# Substitutions in a nanobody against a Streptomyces restriction endonuclease

Target, a restriction endonuclease from Streptomyces: MSATGFEQACAELLARDGFRRPKRVGGAGDLGVDITVRDDEERLLIVQCKQYQSPVGSGHVQKFNGTARPHHGADLPIMIALNGFTQPAIDFAQHHQLILMGRPELKRWAHGEHLYDVLGIQSTTR

Starting nanobody, numbered sequentially along the chain: DVQLVESGGGSVQAGGSLRLSCAASGKSLSDIGFGWFRQAPGKEREGVAAGNWKKRLIYYADSVKGRFTVSLDNAENTVYLQMNSLKPEDTALYYCAASRDRWKLFPSESGYDYWGQGTQVTVSS

Modelled complex:
């Protein structure tokens, strides 16, 4: 599966879950964002997909942190790595409130669970 | 600064319910991140729920999802943790925590600036 195919699969799962106005934004001038979508409350999800054979290191997560909220204003900055993340990357993401999804989360998501259920979050519309 | 006071703990049989309260003073809970943590005897403290009222998103740990619900009473500046279908493994000292980081959504031990003294929950078989 190619990197572009992985991004497309993730975009399709976001659409299945009802996220609106999906936009694939990769390519030249890369600021670390592959997909943007909005939920029913207009919260902005910024998604970066990595199809590396080895776990994604903290350097990639640090770069994502520098763009997702400061530049794009993300409400939910999500990095997806098919083969997971190193422990330093996980520690960095937890400190900076970045969402990391590895293979276990991807399996649940691909099998039909809504992204928010996979992440353990619920929207409060009250 | 912020002071947090938990209440509502107690003993209950498995399958029962309890509601914990965390009253805050000093700052509005709607302007800061909040978290509920618990520590069972001999175990590390773990996050059970966390959230940010401005984002209107609440995180729940897998072990409590579907059974625990967080709510905010803005007028009383109090966060509640409604605990239903309680199990013996829910037995723990429960803590309320607050963070000056308005973006806080997921719990971490080092990410909270203010902590309550805790309230005991005991669930018997």
């Amino acid at each position: 599966m190619s990197a572009t195919g992985f991004e497309q699969a993730c975009a399709e799962l976001l659409a299945r879950d009802g996220f609106r106005r999906p936009k694939r934004v990769g390519g030249a001038g890369d600021l670390g964002v592959d997909i943007t979508v909005r939920d029913d409350e207009e919260r902005l999800l910024i998604v970066q997909c990595k199809q590396y054979q080895s776990p994604v290191g903290s350097g990639h997560v640090q770069k994502f942190n520098g763009t997702a909220r400061p530049h794009h204003g993300a409400d939910l900055p999500i990095m997806i790595a098919l083969n997971g993340f190193t422990q330093p990357a996980i520690d960095f993401a937890q400190h900076h409130q970045l969402i990391l999804m590895g293979r276990p989360e991807l399996k649940r998501w691909a099998h039909g669970e809504h992204l928010y259920d996979v992440l353990g979050i619920q929207s409060t519309t009250r | 600064d912020v002071q947090l006071v938990e209440s509502g703990g107690g003993s209950v049989q498995a399958g029962g319910s309890l509601r914990l309260s965390c009253a805050a003073s000093g700052k509005s809970l709607s302007d800061i991140g909040f978290g509920w943590f618990r520590q069972a005897p001999g175990k590390e403290r773990e996050g059970v729920a966390a959230g940010n009222w401005k984002k209107r998103l609440i995180y729940y740990a897998d072990s409590v999802k579907g059974r625990f619900t967080v709510s905010l009473d803005n007028a009383e500046n109090t966060v509640y943790l409604q605990m239903n279908s309680l199990k013996p493994e829910d037995t723990a000292l429960y803590y309320c925590a607050a963070s000056r980081d308005r973006w806080k959504l997921f719990p971490s031990e080092s990410g909270y600036d203010y902590w309550g003294q805790g309230t005991q929950v005991t669930v018997s078989s």

All structures and binding effects described here are inferred by computation rather than observed in experiments.

## Tryptophan 53 to phenylalanine, tryptophan 103 to asparagine

The binder's Trp53, in CDR2, only grazes target Thr124, while its Trp103, in CDR3, rests against target Arg69. With both substitutions, engagement with the target will likely be enhanced, and this becomes the working design. Phe53 makes no lasting contact, but Asn103 packs against Arg69 and hydrogen-bonds to it. A small polar amide plausibly suits this charged neighbor, although the two effects are not separated.

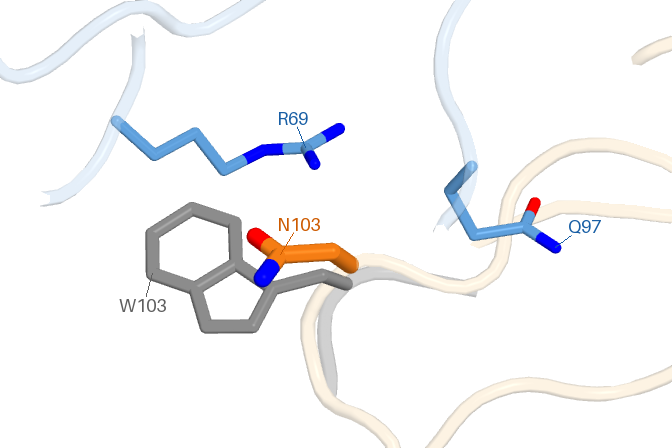
Tryptophan 103 to asparagine near target Arg69 and Gln97, with the old side chain gray, the new one orange and target residues blue. Each close-up shows one of several predicted models, with close polar atoms joined by dashes; a bond that most other predictions lack is treated as absent in the text.

## Lysine 104 to isoleucine

The binder's Lys104, in CDR3, lies against target Gln97. Compared with the working design, isoleucine is predicted to enhance affinity, and it is carried forward. Ile104 still touches Gln97, while binder Leu105 gains contact with target Ile99 and binder Tyr59 loses contact with target Ile121. The lysine had no salt bridge to lose, and a less flexible side chain may settle the loop better.

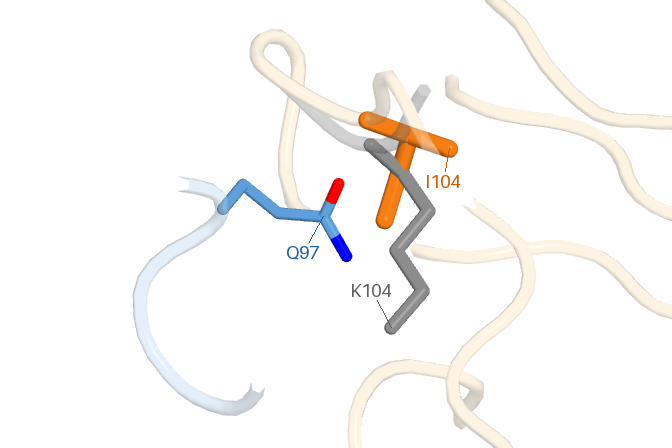
Lysine 104 to isoleucine beside target Gln97.

## Arginine 56 to asparagine, leucine 57 to tyrosine, tyrosine 59 to asparagine

In CDR2, binder Arg56 forms a salt bridge with target Glu41 and backbone hydrogen bonds with target Arg43 and Thr124. Binder Leu57 nestles among target Arg43, Leu76, Ile121 and Ser123, and binder Tyr59 covers target Gly120. The triple mutant's predicted binding is greatly diminished, and it is set aside. No reliable bound arrangement emerges. Lost charge pairing and disturbed packing could both contribute.

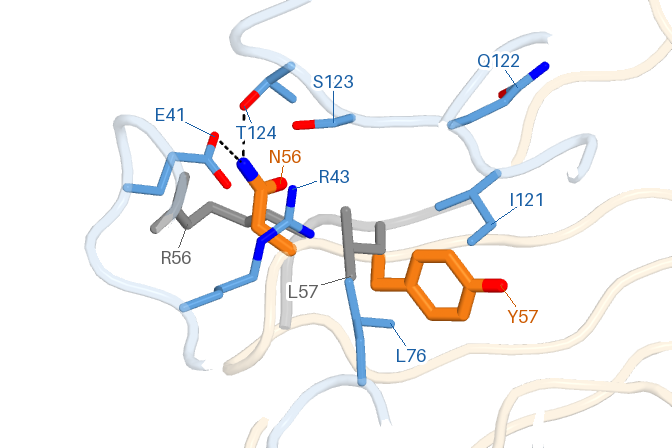
Arginine 56 to asparagine and leucine 57 to tyrosine, with target residues including Glu41, Arg43, Leu76 and Ile121.

## Arginine 56 to lysine, isoleucine 104 to valine, serine 110 to threonine

Binder Arg56 pairs with target Glu41, while in CDR3 Ile104 touches target Gln97 and Ser110 brushes target His95. Computationally, the binder carrying these substitutions binds far less favorably than the working design, which stays. Val104 and Thr110 keep their predecessors' contacts. Lys56 retains backbone hydrogen bonds but loses the salt bridge, and binder Leu105 shifts from target Ile99 to Ile121. Positive charge alone may not replace arginine's reach, though any of the three could be responsible.

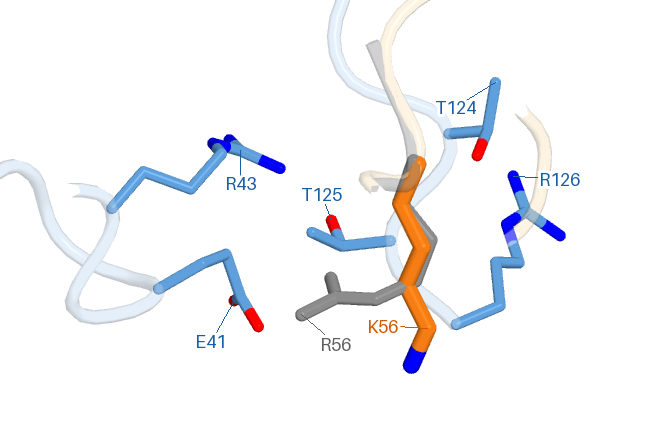
Arginine 56 to lysine amid target Glu41, Arg43, Thr124, Thr125 and Arg126.

## Arginine 56 to glycine, asparagine 103 to leucine, serine 110 to aspartate

Binder residues Arg56, Asn103 and Ser110 meet target Glu41, Arg69 and, faintly, His95, respectively. This variant is predicted to lose much of its affinity and is dropped. The model cannot place it dependably on the target. Glycine cannot form the salt bridge and may loosen CDR2, but the other substitutions could matter too.

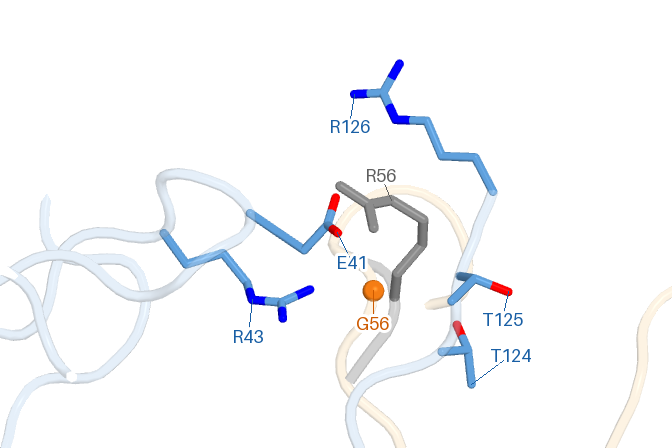
Arginine 56 to glycine, overlaid on the earlier design's pose, near target Glu41, Arg43 and Thr124.

## Lysine 55 to arginine, serine 108 to leucine

Binder Lys55, in CDR2, has a backbone hydrogen bond with target Arg43 and a salt bridge with target Asp75. Binder Ser108, in CDR3, skims target Gln94 and Gln97. If the binder takes on both substitutions, its engagement will likely be impaired, so neither is kept. Arg55 preserves both interactions and packs against Asp75, Leu108 meets Gln94, and binder Leu105 reaches target Leu76. These added contacts do not explain the decline.

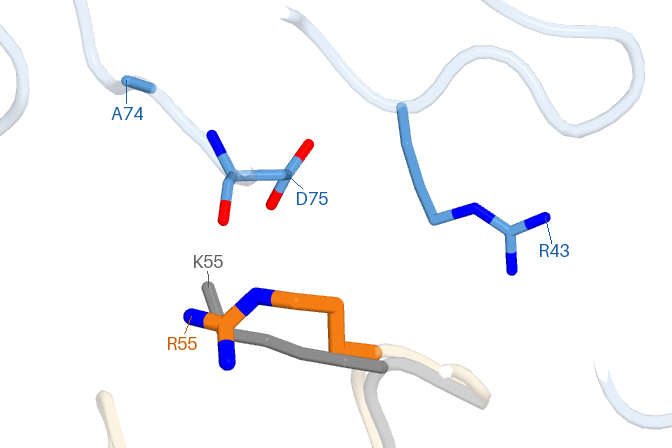
Lysine 55 to arginine near target Arg43, Ala74 and Asp75.

## Isoleucine 58 to valine, serine 108 to valine, glycine 111 to leucine

Binder Ile58, in CDR2, pairs backbone to backbone with target Gln122. In CDR3, Ser108 lies at the interface's edge and Gly111 has no stable contact. Together, the substitutions are predicted to enhance affinity, giving the new working design. Val58 keeps the pairing and touches target Thr124, Val108 meets target Gln94, and Leu111 lies against target His95 and Gln97. Binder Leu105 also gains target Leu76. Broader nonpolar packing is a plausible reason.

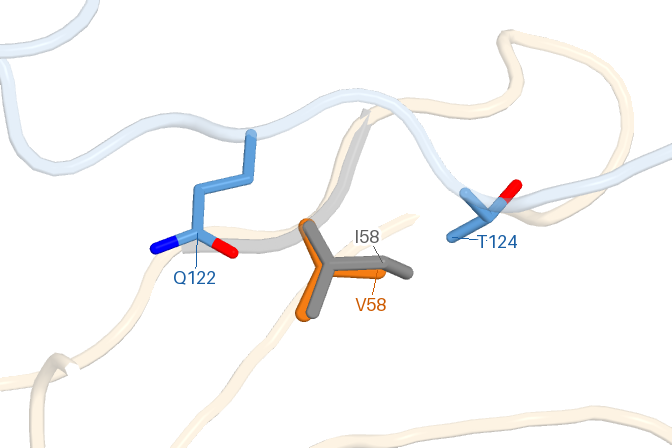
Isoleucine 58 to valine beside target Gln122 and Thr124.

## Phenylalanine 106 to tyrosine

Binder Phe106, in CDR3, packs against target Ile99 and shares a backbone hydrogen bond with target Gln97. The tyrosine mutant's predicted binding is preserved, and the working design keeps phenylalanine. Tyr106 makes the same contacts, suggesting that the ring does the packing and the hydroxyl adds little.

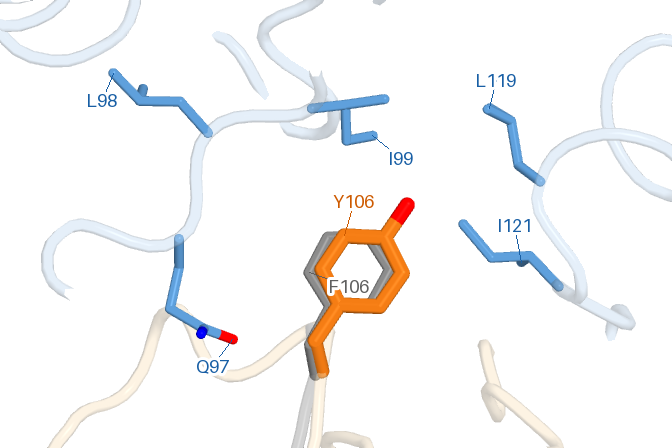
Phenylalanine 106 to tyrosine near target Gln97, Ile99 and Ile121.

## Phenylalanine 53 to tyrosine, leucine 57 to phenylalanine, serine 110 to proline

Binder Phe53 has no steady partner, Leu57 fills the site around target Leu76 and Ile121, and Ser110 grazes target His95. Computationally, this combination binds far less favorably, and it is discarded. Neither Tyr53 nor Pro110 holds a contact, while Phe57 trades target Ser123 for Tyr116. The ring may fit poorly where leucine sat, or proline may distort CDR3.

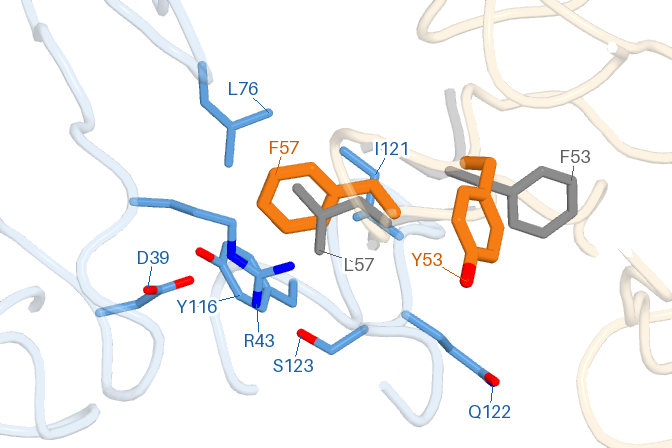
Leucine 57 to phenylalanine and phenylalanine 53 to tyrosine, with target residues including Arg43, Leu76, Tyr116 and Ile121.

## Valine 58 to isoleucine

Binder Val58 pairs with the backbone of target Gln122 and touches target Thr124. The isoleucine variant is predicted to keep its affinity, and valine stays. Ile58 loses the Thr124 contact but holds the pairing, while binder Phe106 gains target Ile121. The backbone seems to matter more here than the exact side chain.

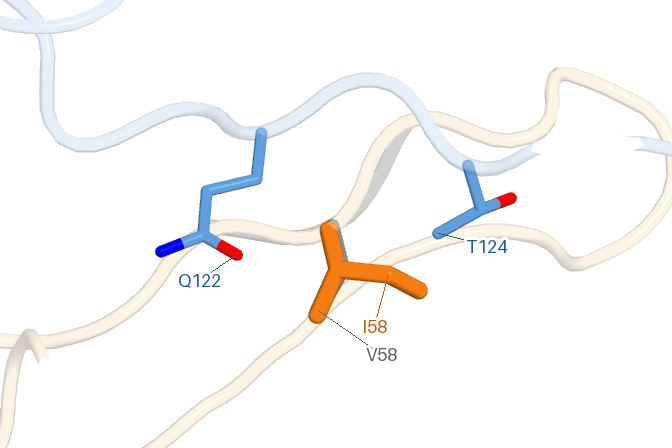
Valine 58 to isoleucine beside target Gln122 and Thr124.

## Lysine 55 to arginine, valine 58 to threonine

Binder Lys55 bonds through backbone to target Arg43 and now sits near the like charge of target Arg69, while binder Val58 meets target Gln122 and Thr124. With both substitutions, engagement will likely be preserved, leaving the working design unchanged. Both backbone bonds persist. Arg55 forms a salt bridge with target Asp75, and Thr58 loses Thr124. This tolerance hints that Leu108 caused the earlier decline involving Arg55, although the backgrounds differ.

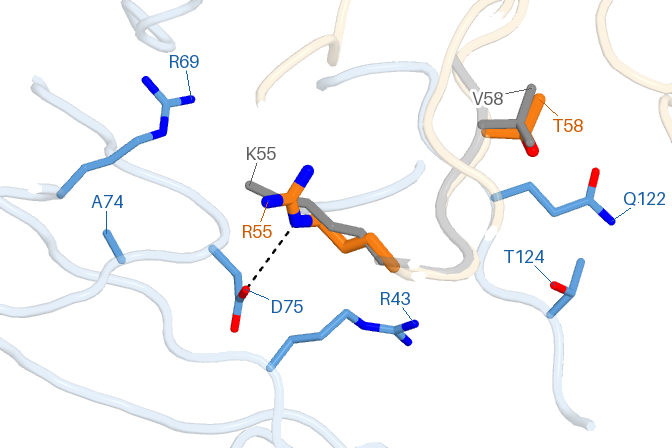
Lysine 55 to arginine and valine 58 to threonine, with target residues including Arg43, Arg69, Asp75 and Gln122.

## Leucine 105 to alanine

Binder Leu105, in CDR3, packs against target Leu76 and Ile99 and has a backbone hydrogen bond with target Gln97. Compared with the working design, alanine is predicted to reduce affinity sharply, so leucine remains. No convincing complex is found. A methyl group probably cannot span this hydrophobic patch, which points to Leu105 as an anchor.

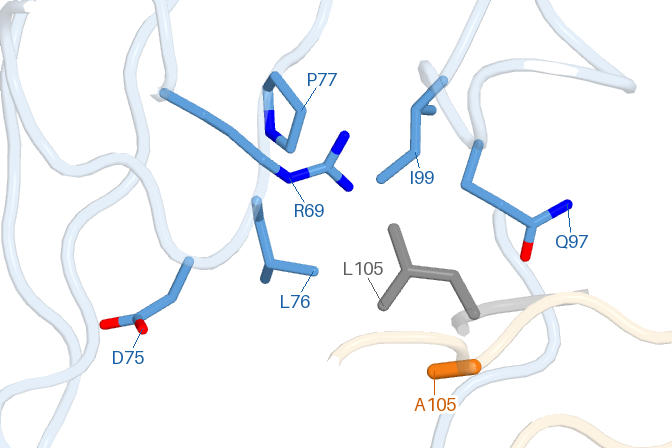
Leucine 105 to alanine, overlaid on the earlier design's pose, near target Leu76, Gln97 and Ile99.

## Arginine 56 to glutamine, aspartate 101 to threonine

Binder Arg56 bridges to target Glu41 and leans on target Arg126, while binder Asp101, in CDR3, scarcely reaches target Gln97. The double mutant's predicted binding is diminished, and it is not adopted. Gln56 keeps backbone bonds with target Arg43 and Thr124 and touches target Thr125, but loses Glu41 and Arg126. Thr101 has no regular contact. The missing salt bridge is a likely, though unisolated, cause.

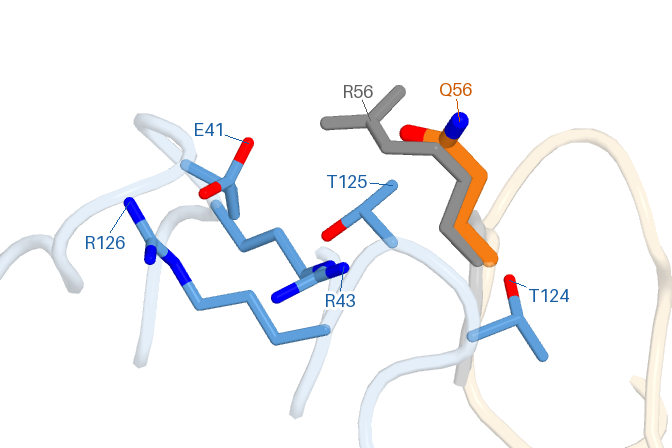
Arginine 56 to glutamine amid target Glu41, Arg43, Thr124, Thr125 and Arg126.

## Asparagine 103 to leucine

Binder Asn103 rests against target Arg69, without a hydrogen bond in the working design's model. Computationally, the binder carrying leucine binds far less favorably, so asparagine is retained. Leu103 still touches Arg69, so the contacts do not explain the loss. Asparagine may better suit the charged surroundings or the loop's shape.

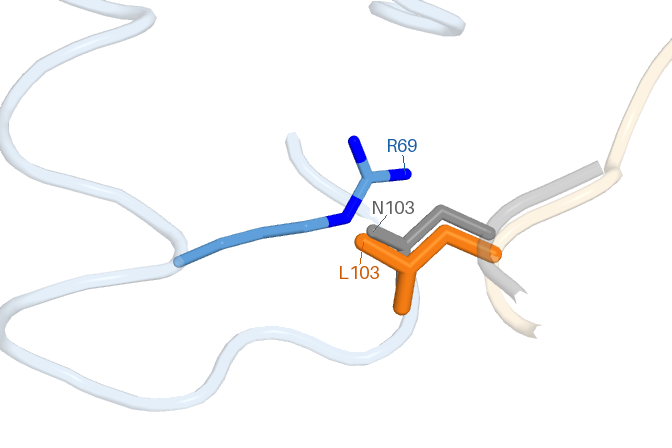
Asparagine 103 to leucine beside target Arg69.

## Valine 108 to serine

Binder Val108 packs against target Gln94. The serine variant is predicted to keep its affinity, and the working design stands. Ser108 only skims Gln94 and Gln97, so this packing appears dispensable. Since reverting position 58 also changes little, Leu111 is the likeliest source of the gain those three positions made together.

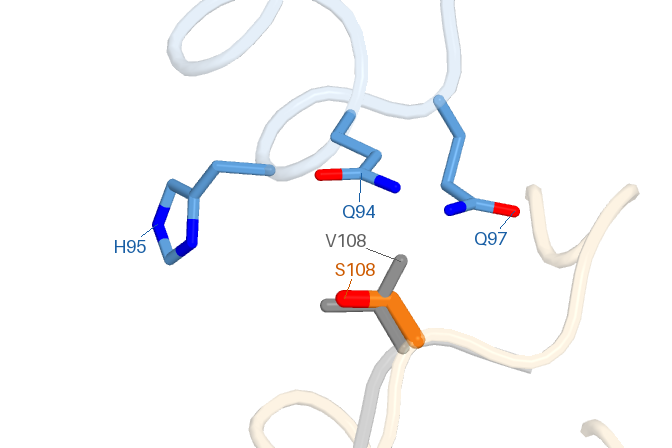
Valine 108 to serine near target Gln94, His95 and Gln97.

## Tyrosine 59 to asparagine

Binder Tyr59 lies over target Gly120. If the binder takes on asparagine, its engagement will likely be impaired, so tyrosine stays. Asn59 hydrogen-bonds to the backbone of target Leu119 and Gly120, and binder Phe106 gains packing on target Gln97. Glycine leaves the backbone open to a flat ring, and the new bonds apparently cannot replace that cover.

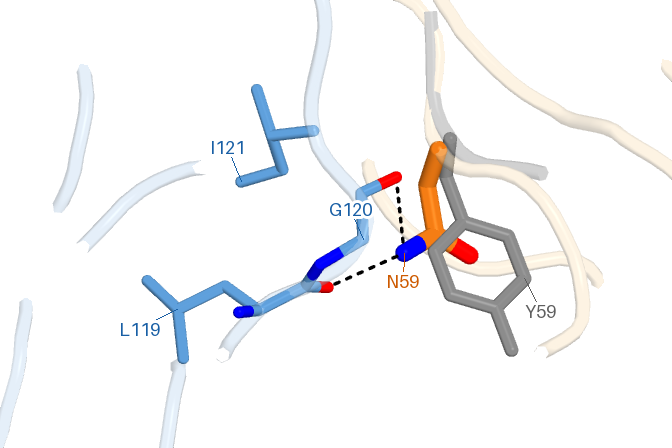
Tyrosine 59 to asparagine near target Leu119, Gly120 and Ile121.

## Leucine 57 to tyrosine, isoleucine 104 to aspartate

Binder Leu57 sits among target Arg43, Leu76, Ile121 and Ser123, and binder Ile104 touches target Gln97. These substitutions are predicted to reduce affinity greatly and are left behind. The binder's placement becomes uncertain. Tyrosine may crowd the leucine's site, and aspartate may bring an unpaired charge into the interface.

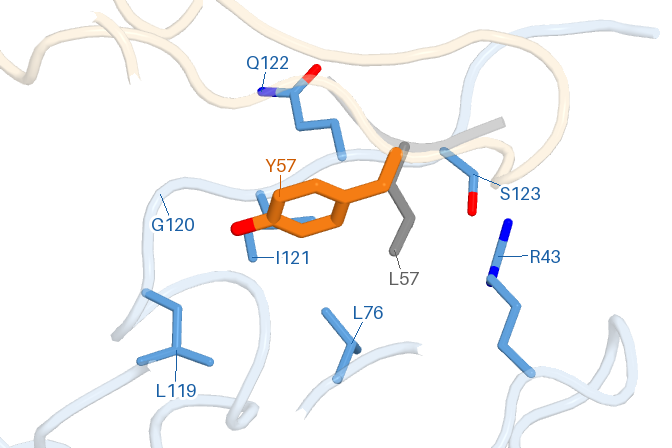
Leucine 57 to tyrosine, overlaid on the earlier design's pose, near target Arg43, Leu76, Ile121 and Ser123.

## The final design

The best design overall carries Phe53, Val58, Asn103, Ile104, Val108 and Leu111. It is predicted to bind far better than the starting nanobody, with a confidently modelled interface.

Final sequence: DVQLVESGGGSVQAGGSLRLSCAASGKSLSDIGFGWFRQAPGKEREGVAAGNFKKRLVYYADSVKGRFTVSLDNAENTVYLQMNSLKPEDTALYYCAASRDRNILFPVESLYDYWGQGTQVTVSS

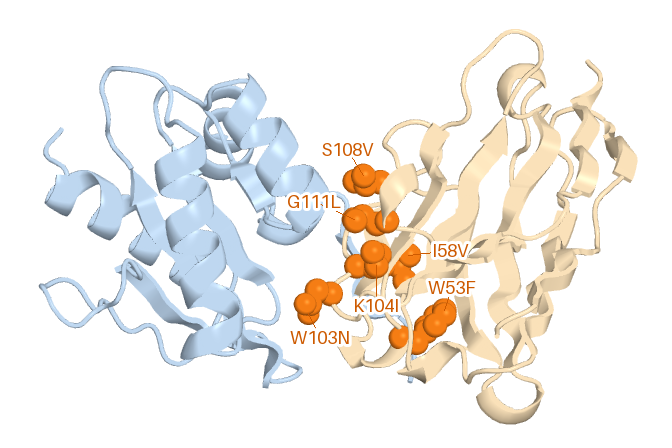
The whole final complex, with the target pale blue, the binder pale orange and side chains that differ from the start as orange spheres.

## What this target wants from a binder

The predictions favor a binder whose Arg56, Val58 and framework Tyr60 pair with the backbone of target Thr124, Gln122 and Gly120. Along that stretch, they favor arginine at 56 for target Glu41, leucine at 57 against target Leu76 and Ile121, and an aromatic ring at 59 over Gly120.

In CDR3, they favor asparagine at 103 beside target Arg69, isoleucine at 104 against target Gln97, leucine at 105 across target Leu76 and Ile99, and phenylalanine or tyrosine at 106. Leucine at 111 probably helps by covering target His95 and Gln97. Binder positions 55, 58 and 108 accept some modest changes.

The clearest substitutions to avoid are alanine at 105, leucine at 103 and asparagine at 59. Every design that replaces Arg56 or puts an aromatic ring at 57 also has weaker predicted binding, although those changes always come with others.